Client: The target is a phage tail assembly protein from Rhizobium.

Target sequence: MTEVVRLTLSKPVTHNEIAYSDLTFREATVGDFMAGDQFKGEISQNVAVLSAISDVPIPAFKKICAADYRRILDATKDILGNA

Starting minibinder: MSERERKRERLIELYERQQENFRELVELLKIDLAEAKDPKERKEIIRWVKPRFERVERIMAELEEELKKV

The two are predicted to dock like this:
Amino acid sequence: MTEVVRLTLSKPVTHNEIAYSDLTFREATVGDFMAGDQFKGEISQNVAVLSAISDVPIPAFKKICAADYRRILDATKDILGNA
Amino acid sequence: MSERERKRERLIELYERQQENFRELVELLKIDLAEAKDPKERKEIIRWVKPRFERVERIMAELEEELKKV
């Protein structure tokens, strides 16, 4: 059974008139991890991968507040392989 | 290019990647602290980020030791 991480933002964000509040992160494939290859920094790589597996475009993801970003990283650590 | 030179170049690239990780952590810390509402949240931010800085420092120290060998 495929695991899914669900998380509700404490501060919803809007991009191109689409509101993002309840996020769903699916398991990542090798292709999803490759979305981060163009970046040298781990945070930038994680944002790219998380954007790919949540269908939240990167510009919208960048609007997420730091507290919510920390919550996302903690919740998705098993998907990203960050122990 | 020799095998030793190839390994040295890889180690330097990994070291540069840790420098970027450090820069990104500092940037996140600045934003996080600016958004913090009270001293308790600031302490939580520091507690969350501290082991991440320590990991960067540990990896850089390991790379420095490996660089001495090539």
């Amino acid at each position: 059974m495929t695991e899914v991480v669900r998380l509700t933002l404490s501060k919803p964000v809007t991009h191109n008139e689409i509101a993002y509040s309840d996020l769903t992160f699916r398991e990542a494939t090798v292709g999803d991890f490759m979305a981060g290859d163009q970046f040298k920094g781990e945070i930038s790589q994680n944002v790219a991968v998380l954007s790919a597996i949540s269908d939240v475009p990167i510009p919208a993801f960048k609007k997420i507040c730091a507290a919510d970003y920390r919550r996302i990283l903690d919740a998705t650590k098993d998907i990203l392989g960050n122990a | 290019m020799s095998e030793r030179e190839r390994k040295r170049e890889r180690l330097i690239e990994l070291y540069e990647r840790q420098q970027e990780n450090f820069r990104e952590l500092v940037e996140l810390l600045k934003i996080d602290l600016a958004e913090a509402k009270d001293p308790k949240e600031r302490k939580e931010i520091i507690r969350w980020v501290k082991p991440r800085f320590e990991r960067v420092e540990r990896i850089m120290a390991e790379l420095e030791e490996e660089l001495k060998k090539v």

Consultant: All structures here are computed, so every effect on binding is a prediction, not a measurement.

Client: In the first round, does the binder substitution W48Q favour or disfavour binding?

Consultant: It is predicted to disfavour binding strongly. W48, on the binder's second helix, rests against the target's R70 and L73 and hydrogen-bonds to its D74. With glutamine, no reliable bound arrangement emerges. Glutamine can also donate a hydrogen bond, so the loss of the broad ring is the likely problem.

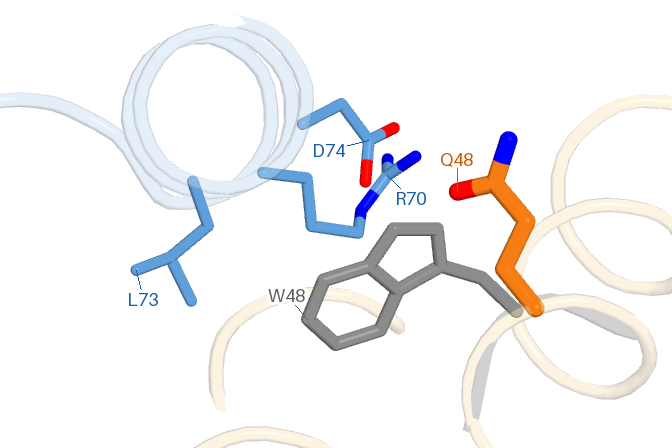
W48Q laid onto the earlier pose near target R70, L73 and D74, with the old side chain gray, the new one orange and target residues blue. Only one of the repeated predictions is pictured each time, with dashes for its possible hydrogen bonds; some don't hold up in repeat predictions, and the text doesn't count them.

Client: Should E24F be considered a gain-of-binding variant?

Consultant: No, it loses much of its predicted binding. E24, on the binder's first helix, lies against target G41 and I43 and hydrogen-bonds to the backbone of E42, I43 and S44, plus the S44 side chain. A target helix begins there, and its exposed backbone NH groups should welcome a carboxylate. Phenylalanine cannot cap a helix this way, and the binder's placement becomes uncertain.

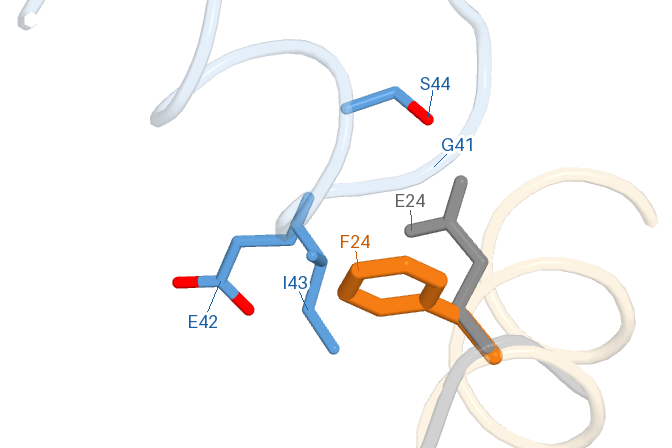
E24F laid onto the earlier pose, with target G41, E42, I43 and S44.

Client: What does R52D do to the binder's affinity for the target?

Consultant: It lowers predicted affinity sharply. R52, on the binder's second helix, forms a salt bridge with target D74. Aspartate would set one negative charge opposite another, which probably explains why the variant has no dependable docking position.

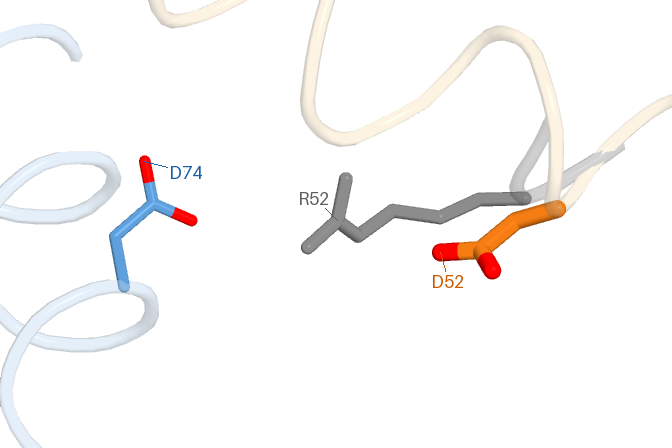
R52D laid onto the earlier pose, with target D74.

Client: Does binding survive L28I intact?

Consultant: No, modelled binding weakens greatly. L28, on the binder's first helix, nestles against target I43 and Y69, whereas the variant yields no convincing complex. Isoleucine is just as large and also hydrophobic, but it branches nearer the backbone, so shape seems to matter here.

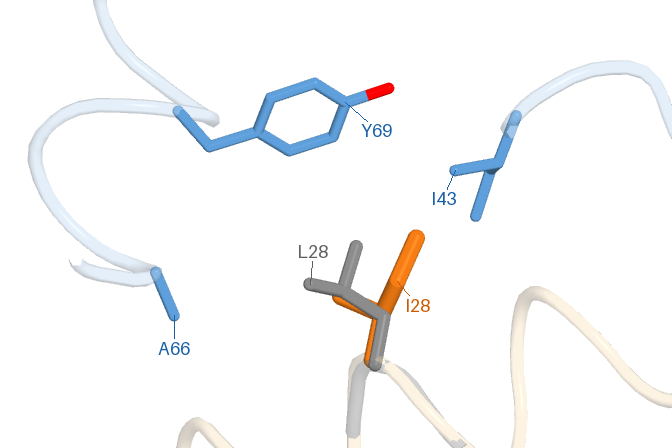
L28I laid onto the earlier pose, with target I43, A66 and Y69.

Client: Comment on whether E20A favours or disfavours binding.

Consultant: It disfavours binding in the predictions. E20, on the binder's first helix, lies along the target loop at K40 and G41. Alanine touches only K40, and a new salt bridge from binder E16 to that lysine apparently fails to compensate for the lost reach and charge.

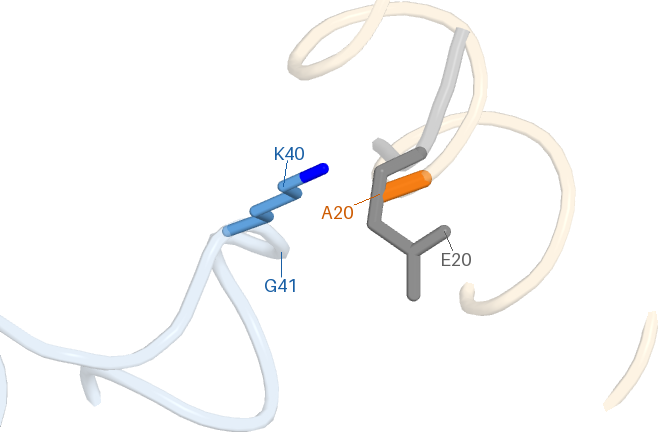
E20A with target K40 and G41.

Client: Should R47E count as a gain-of-binding variant?

Consultant: No, its predicted effect is neutral. Neither side chain at this position on the binder's second helix keeps hold of the target, which may be why a charge reversal is tolerated. Binder R17 picks up contact with target K40, but the starting sequence remains the working design.

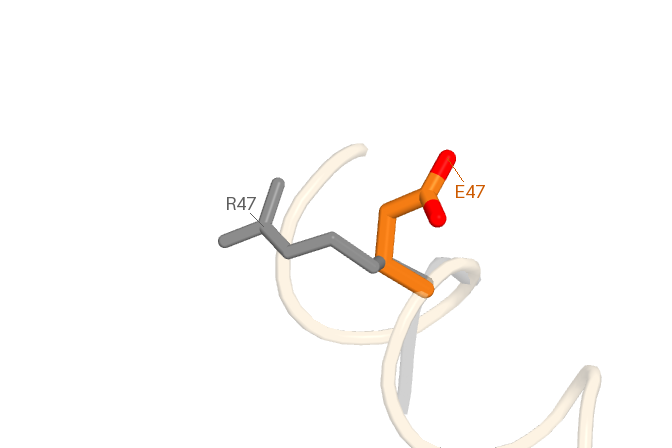
R47E, with no target residue close enough to be drawn.

Client: What does E16R do to affinity?

Consultant: It lowers computed affinity a great deal. E16, on the binder's first helix, only grazes target K40, yet arginine leaves the complex poorly defined. A positive charge near that lysine may be repelled, though so faint a contact hardly explains the size of the loss.

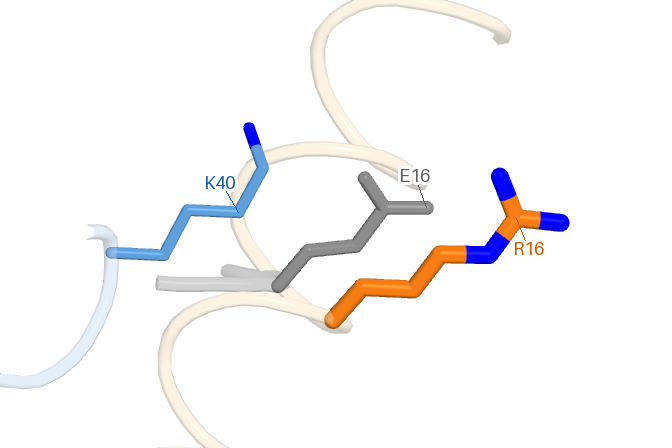
E16R with target K40.

Client: Does binding survive N21S intact?

Consultant: Yes, and it is predicted to improve. On the binder's first helix, serine keeps the hydrogen bond that asparagine makes to the backbone of target E42. Meanwhile, binder R17 gains a hydrogen bond to the backbone of target F39 and leans on K40. The smaller side chain may let the helix settle better against this loop. N21S joins the working design.

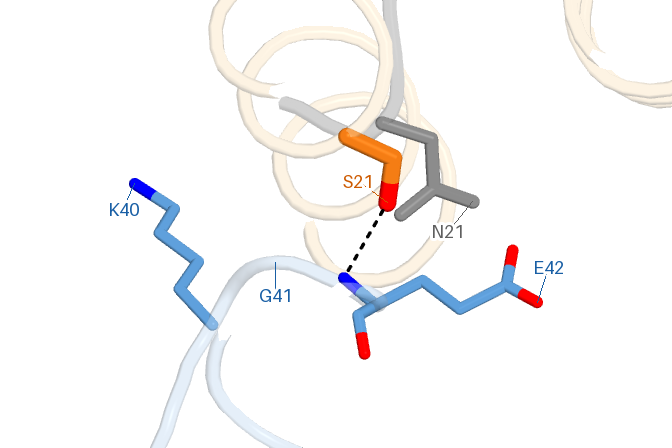
N21S with target K40, G41 and E42.

Client: Does E44D favour or disfavour binding in that working design?

Consultant: It is expected to disfavour binding heavily. E44, on the binder's second helix, has no lasting contact with the target, yet the variant cannot be placed reliably. The contacts do not explain this. Aspartate's poorer fit in helices is one possibility.

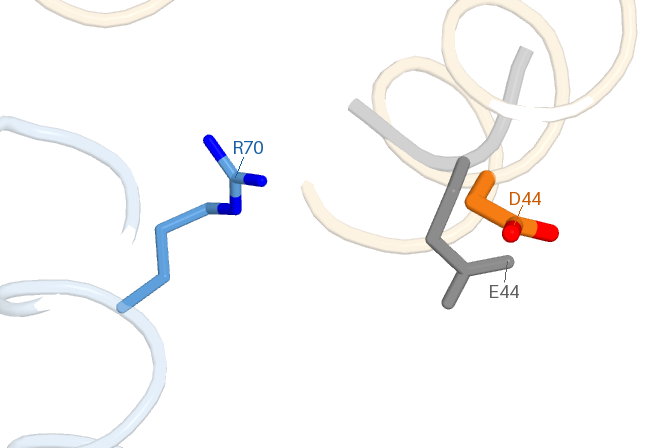
E44D with target R70.

Client: Is D32A a gain-of-binding variant?

Consultant: No, predicted binding is about the same. D32, on the binder's first helix, presses against target A66 and R70 and forms a salt bridge with the arginine. Alanine only brushes them, and binder E41 also loses its bridge to R70. However, binder E35 gains packing against target A66 and a hydrogen bond to the A67 backbone, perhaps offsetting the losses. The working design keeps D32.

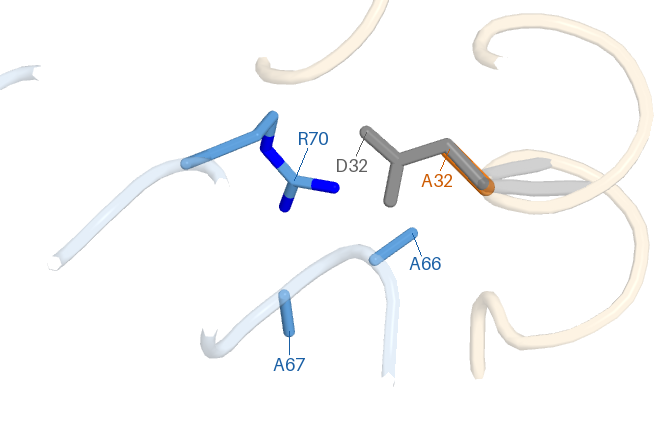
D32A with target A66, A67 and R70.

Client: What does E41I do to the binder's affinity?

Consultant: It lowers modelled affinity steeply. E41, on the binder's second helix, pairs with the charge of target R70, while isoleucine makes no persistent contact. That bridge disappears in the previous round without a net cost, so it may be only part of the story. An exposed hydrophobic side chain could also be unfavourable here.

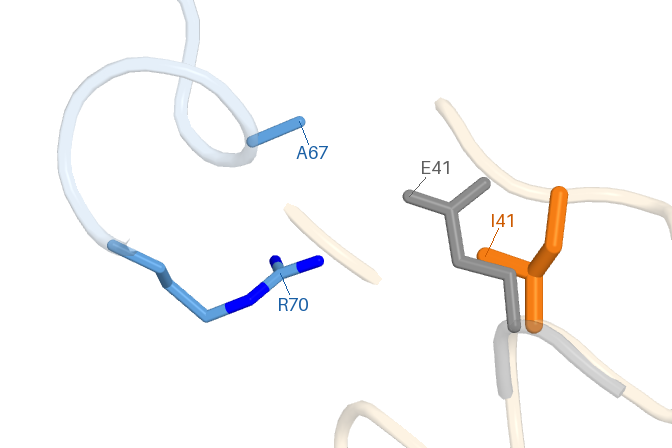
E41I with target A67 and R70.

Client: Does binding come through E24W intact?

Consultant: No, it is predicted to weaken severely. The glutamate's hydrogen bonds to target E42, I43 and S44 give way to an uncertain binding arrangement. Like phenylalanine, tryptophan is bulky and has no side-chain oxygen to accept those bonds, so it presumably cannot cap the helix.

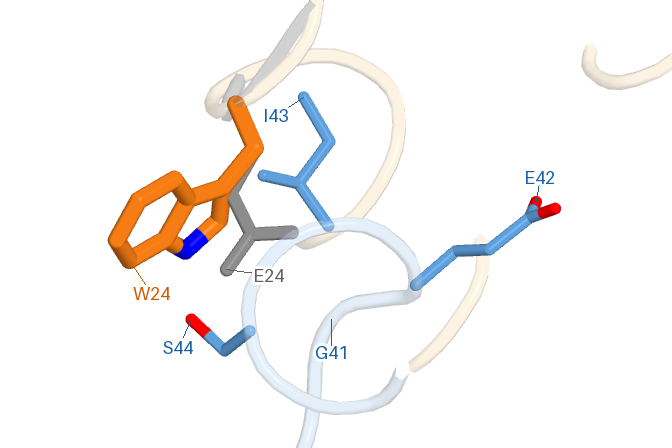
E24W laid onto the earlier pose, with target G41, E42, I43 and S44.

Client: Comment on whether L28F favours or disfavours binding.

Consultant: It favours binding in the predictions. In the working design, leucine touches target I43, A66 and Y69. Phenylalanine keeps those neighbours and also reaches R70. Its larger, flat ring probably covers this patch more fully, and the contrast with isoleucine suggests that hydrophobicity helps only in a suitable shape. L28F is carried forward alongside N21S.

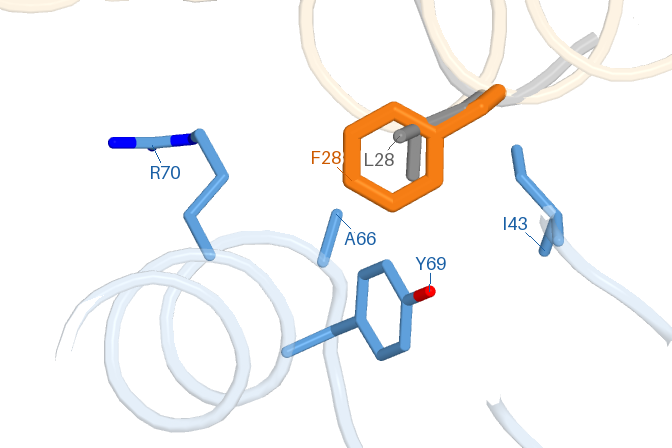
L28F with target I43, A66, Y69 and R70.

Client: Should E24H be considered a gain-of-binding variant?

Consultant: No, it shows a large loss of predicted binding. Glutamate engages the backbone of target E42, I43 and S44 together, while histidine gives no trustworthy complex. Its ring can accept a hydrogen bond, but probably lacks the geometry and charge to replace a carboxylate.

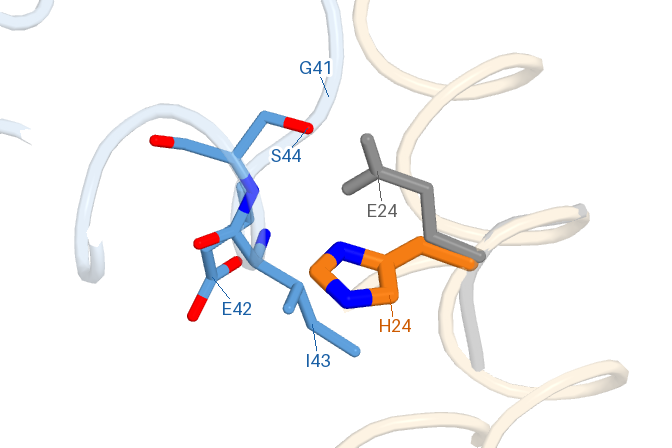
E24H laid onto the earlier pose, with target G41, E42, I43 and S44.

Client: What does E20K do to affinity?

Consultant: It lowers expected affinity drastically. Lysine still lies against target K40 and G41, and binder E35 even gains contact with target C65, so lost packing is an unlikely cause. Repulsion from K40 is more plausible, and fits the milder setback with uncharged alanine.

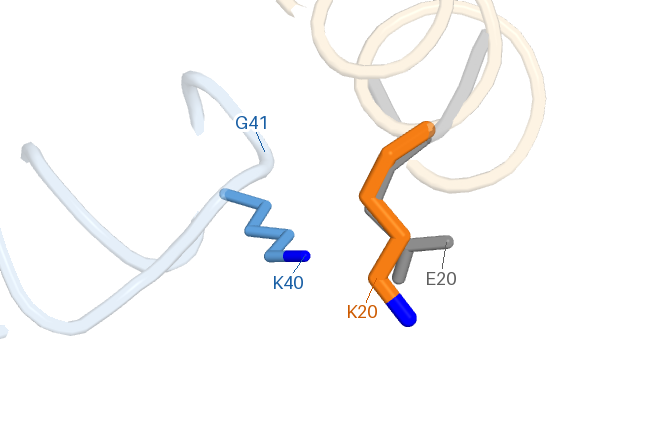
E20K with target K40 and G41.

Client: Does binding survive E24Q intact?

Consultant: No, predicted binding weakens, though less than with the ring side chains. Glutamine preserves the packing against target G41 and I43 and the hydrogen bonds to E42, I43 and S44. With the same partners in place, the loss points to charge: a neutral amide probably suits the partly positive start of a helix less well.

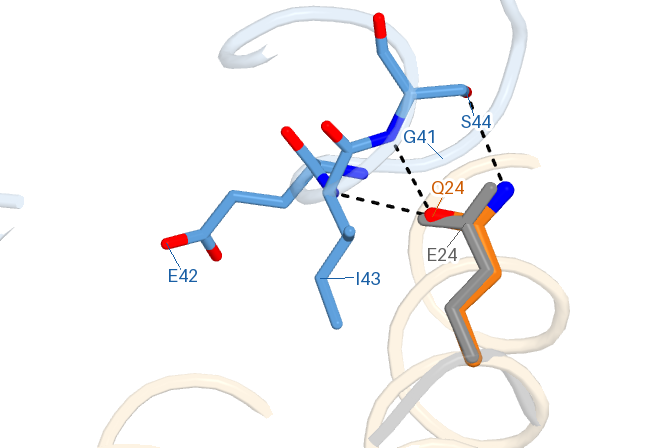
E24Q with target G41, E42, I43 and S44.

Client: Does R55K favour or disfavour binding?

Consultant: It is predicted to do neither. From the binder's second helix, both residues form a salt bridge with target E42, suggesting that either positive group serves. Lysine also touches target A83 and hydrogen-bonds to its backbone, without evident benefit. The working design retains R55.

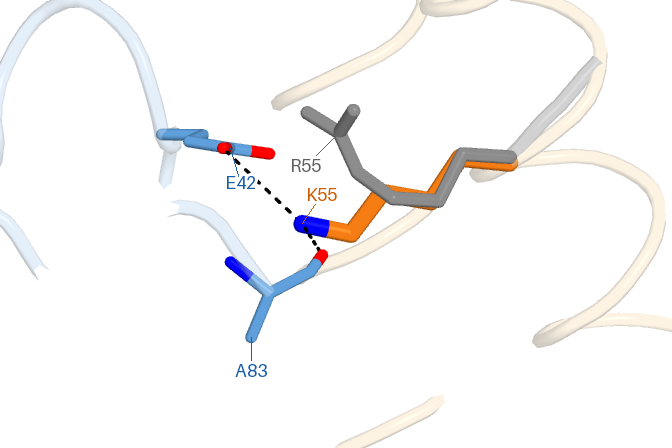
R55K with target E42 and A83.

Client: Does W48E qualify as a gain-of-binding variant?

Consultant: No, computed binding falls a long way. In place of tryptophan's contacts with target R70, L73 and D74, there is no well-defined complex. As with glutamine, the missing ring is the likely cause, and an acid near D74 may add repulsion.

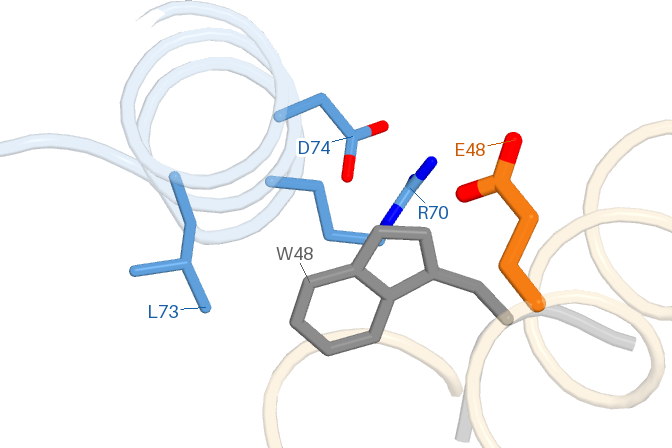
W48E laid onto the earlier pose, with target R70, L73 and D74.

Client: What does E24A do to the binder's affinity?

Consultant: It lowers predicted affinity greatly. Alanine cannot reproduce glutamate's hydrogen bonds to target E42, I43 and S44, and the binder's position is again doubtful. Since a small residue also fares badly, crowding alone is unlikely to explain the losses at this position.

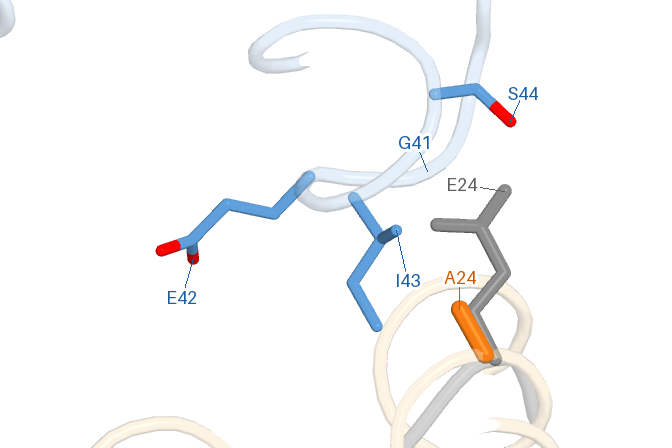
E24A laid onto the earlier pose, with target G41, E42, I43 and S44.

Client: Which design comes out best overall?

Consultant: The working design carrying N21S and L28F. Its predicted binding is far better than that of the start, and its interface is modelled with confidence.

Final sequence: MSERERKRERLIELYERQQESFRELVEFLKIDLAEAKDPKERKEIIRWVKPRFERVERIMAELEEELKKV

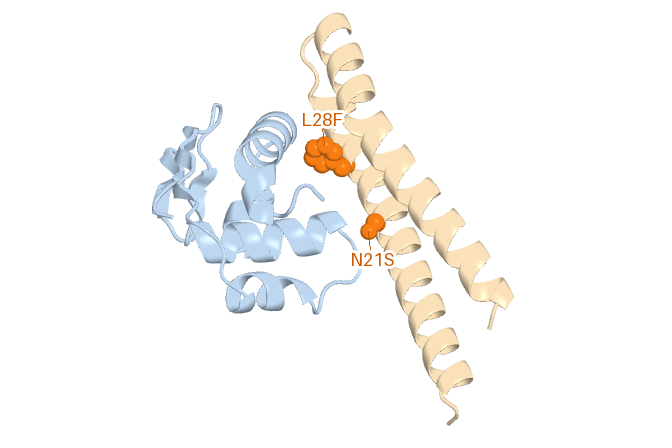
The whole final complex, with the target pale blue, the binder pale orange and the side chains from N21S and L28F as orange spheres.

Client: What does this target want from a binder?

Consultant: The predictions favour glutamate at binder position 24, capping the target helix that starts at E42. They also favour aromatic rings at 28 and 48: phenylalanine against target I43, A66, Y69 and R70, and tryptophan against R70 and L73 with a hydrogen bond to D74. Serine is preferred to asparagine at 21, perhaps because it helps binder R17 reach the target loop.

Around that core, they favour complementary charges: binder E16 and E20 near target K40, binder E41 facing target R70, binder R52 facing target D74, and arginine or lysine at 55 facing target E42. The binder tolerates alanine at 32 and glutamate at 47.

They argue against replacing the binder's E24, even with glutamine, and against isoleucine at 28 or 41, glutamine or glutamate at 48, alanine at 20, and reversed charges at 16, 20 or 52. They also disfavour aspartate at 44, a reminder that a position can matter without steadily touching the target.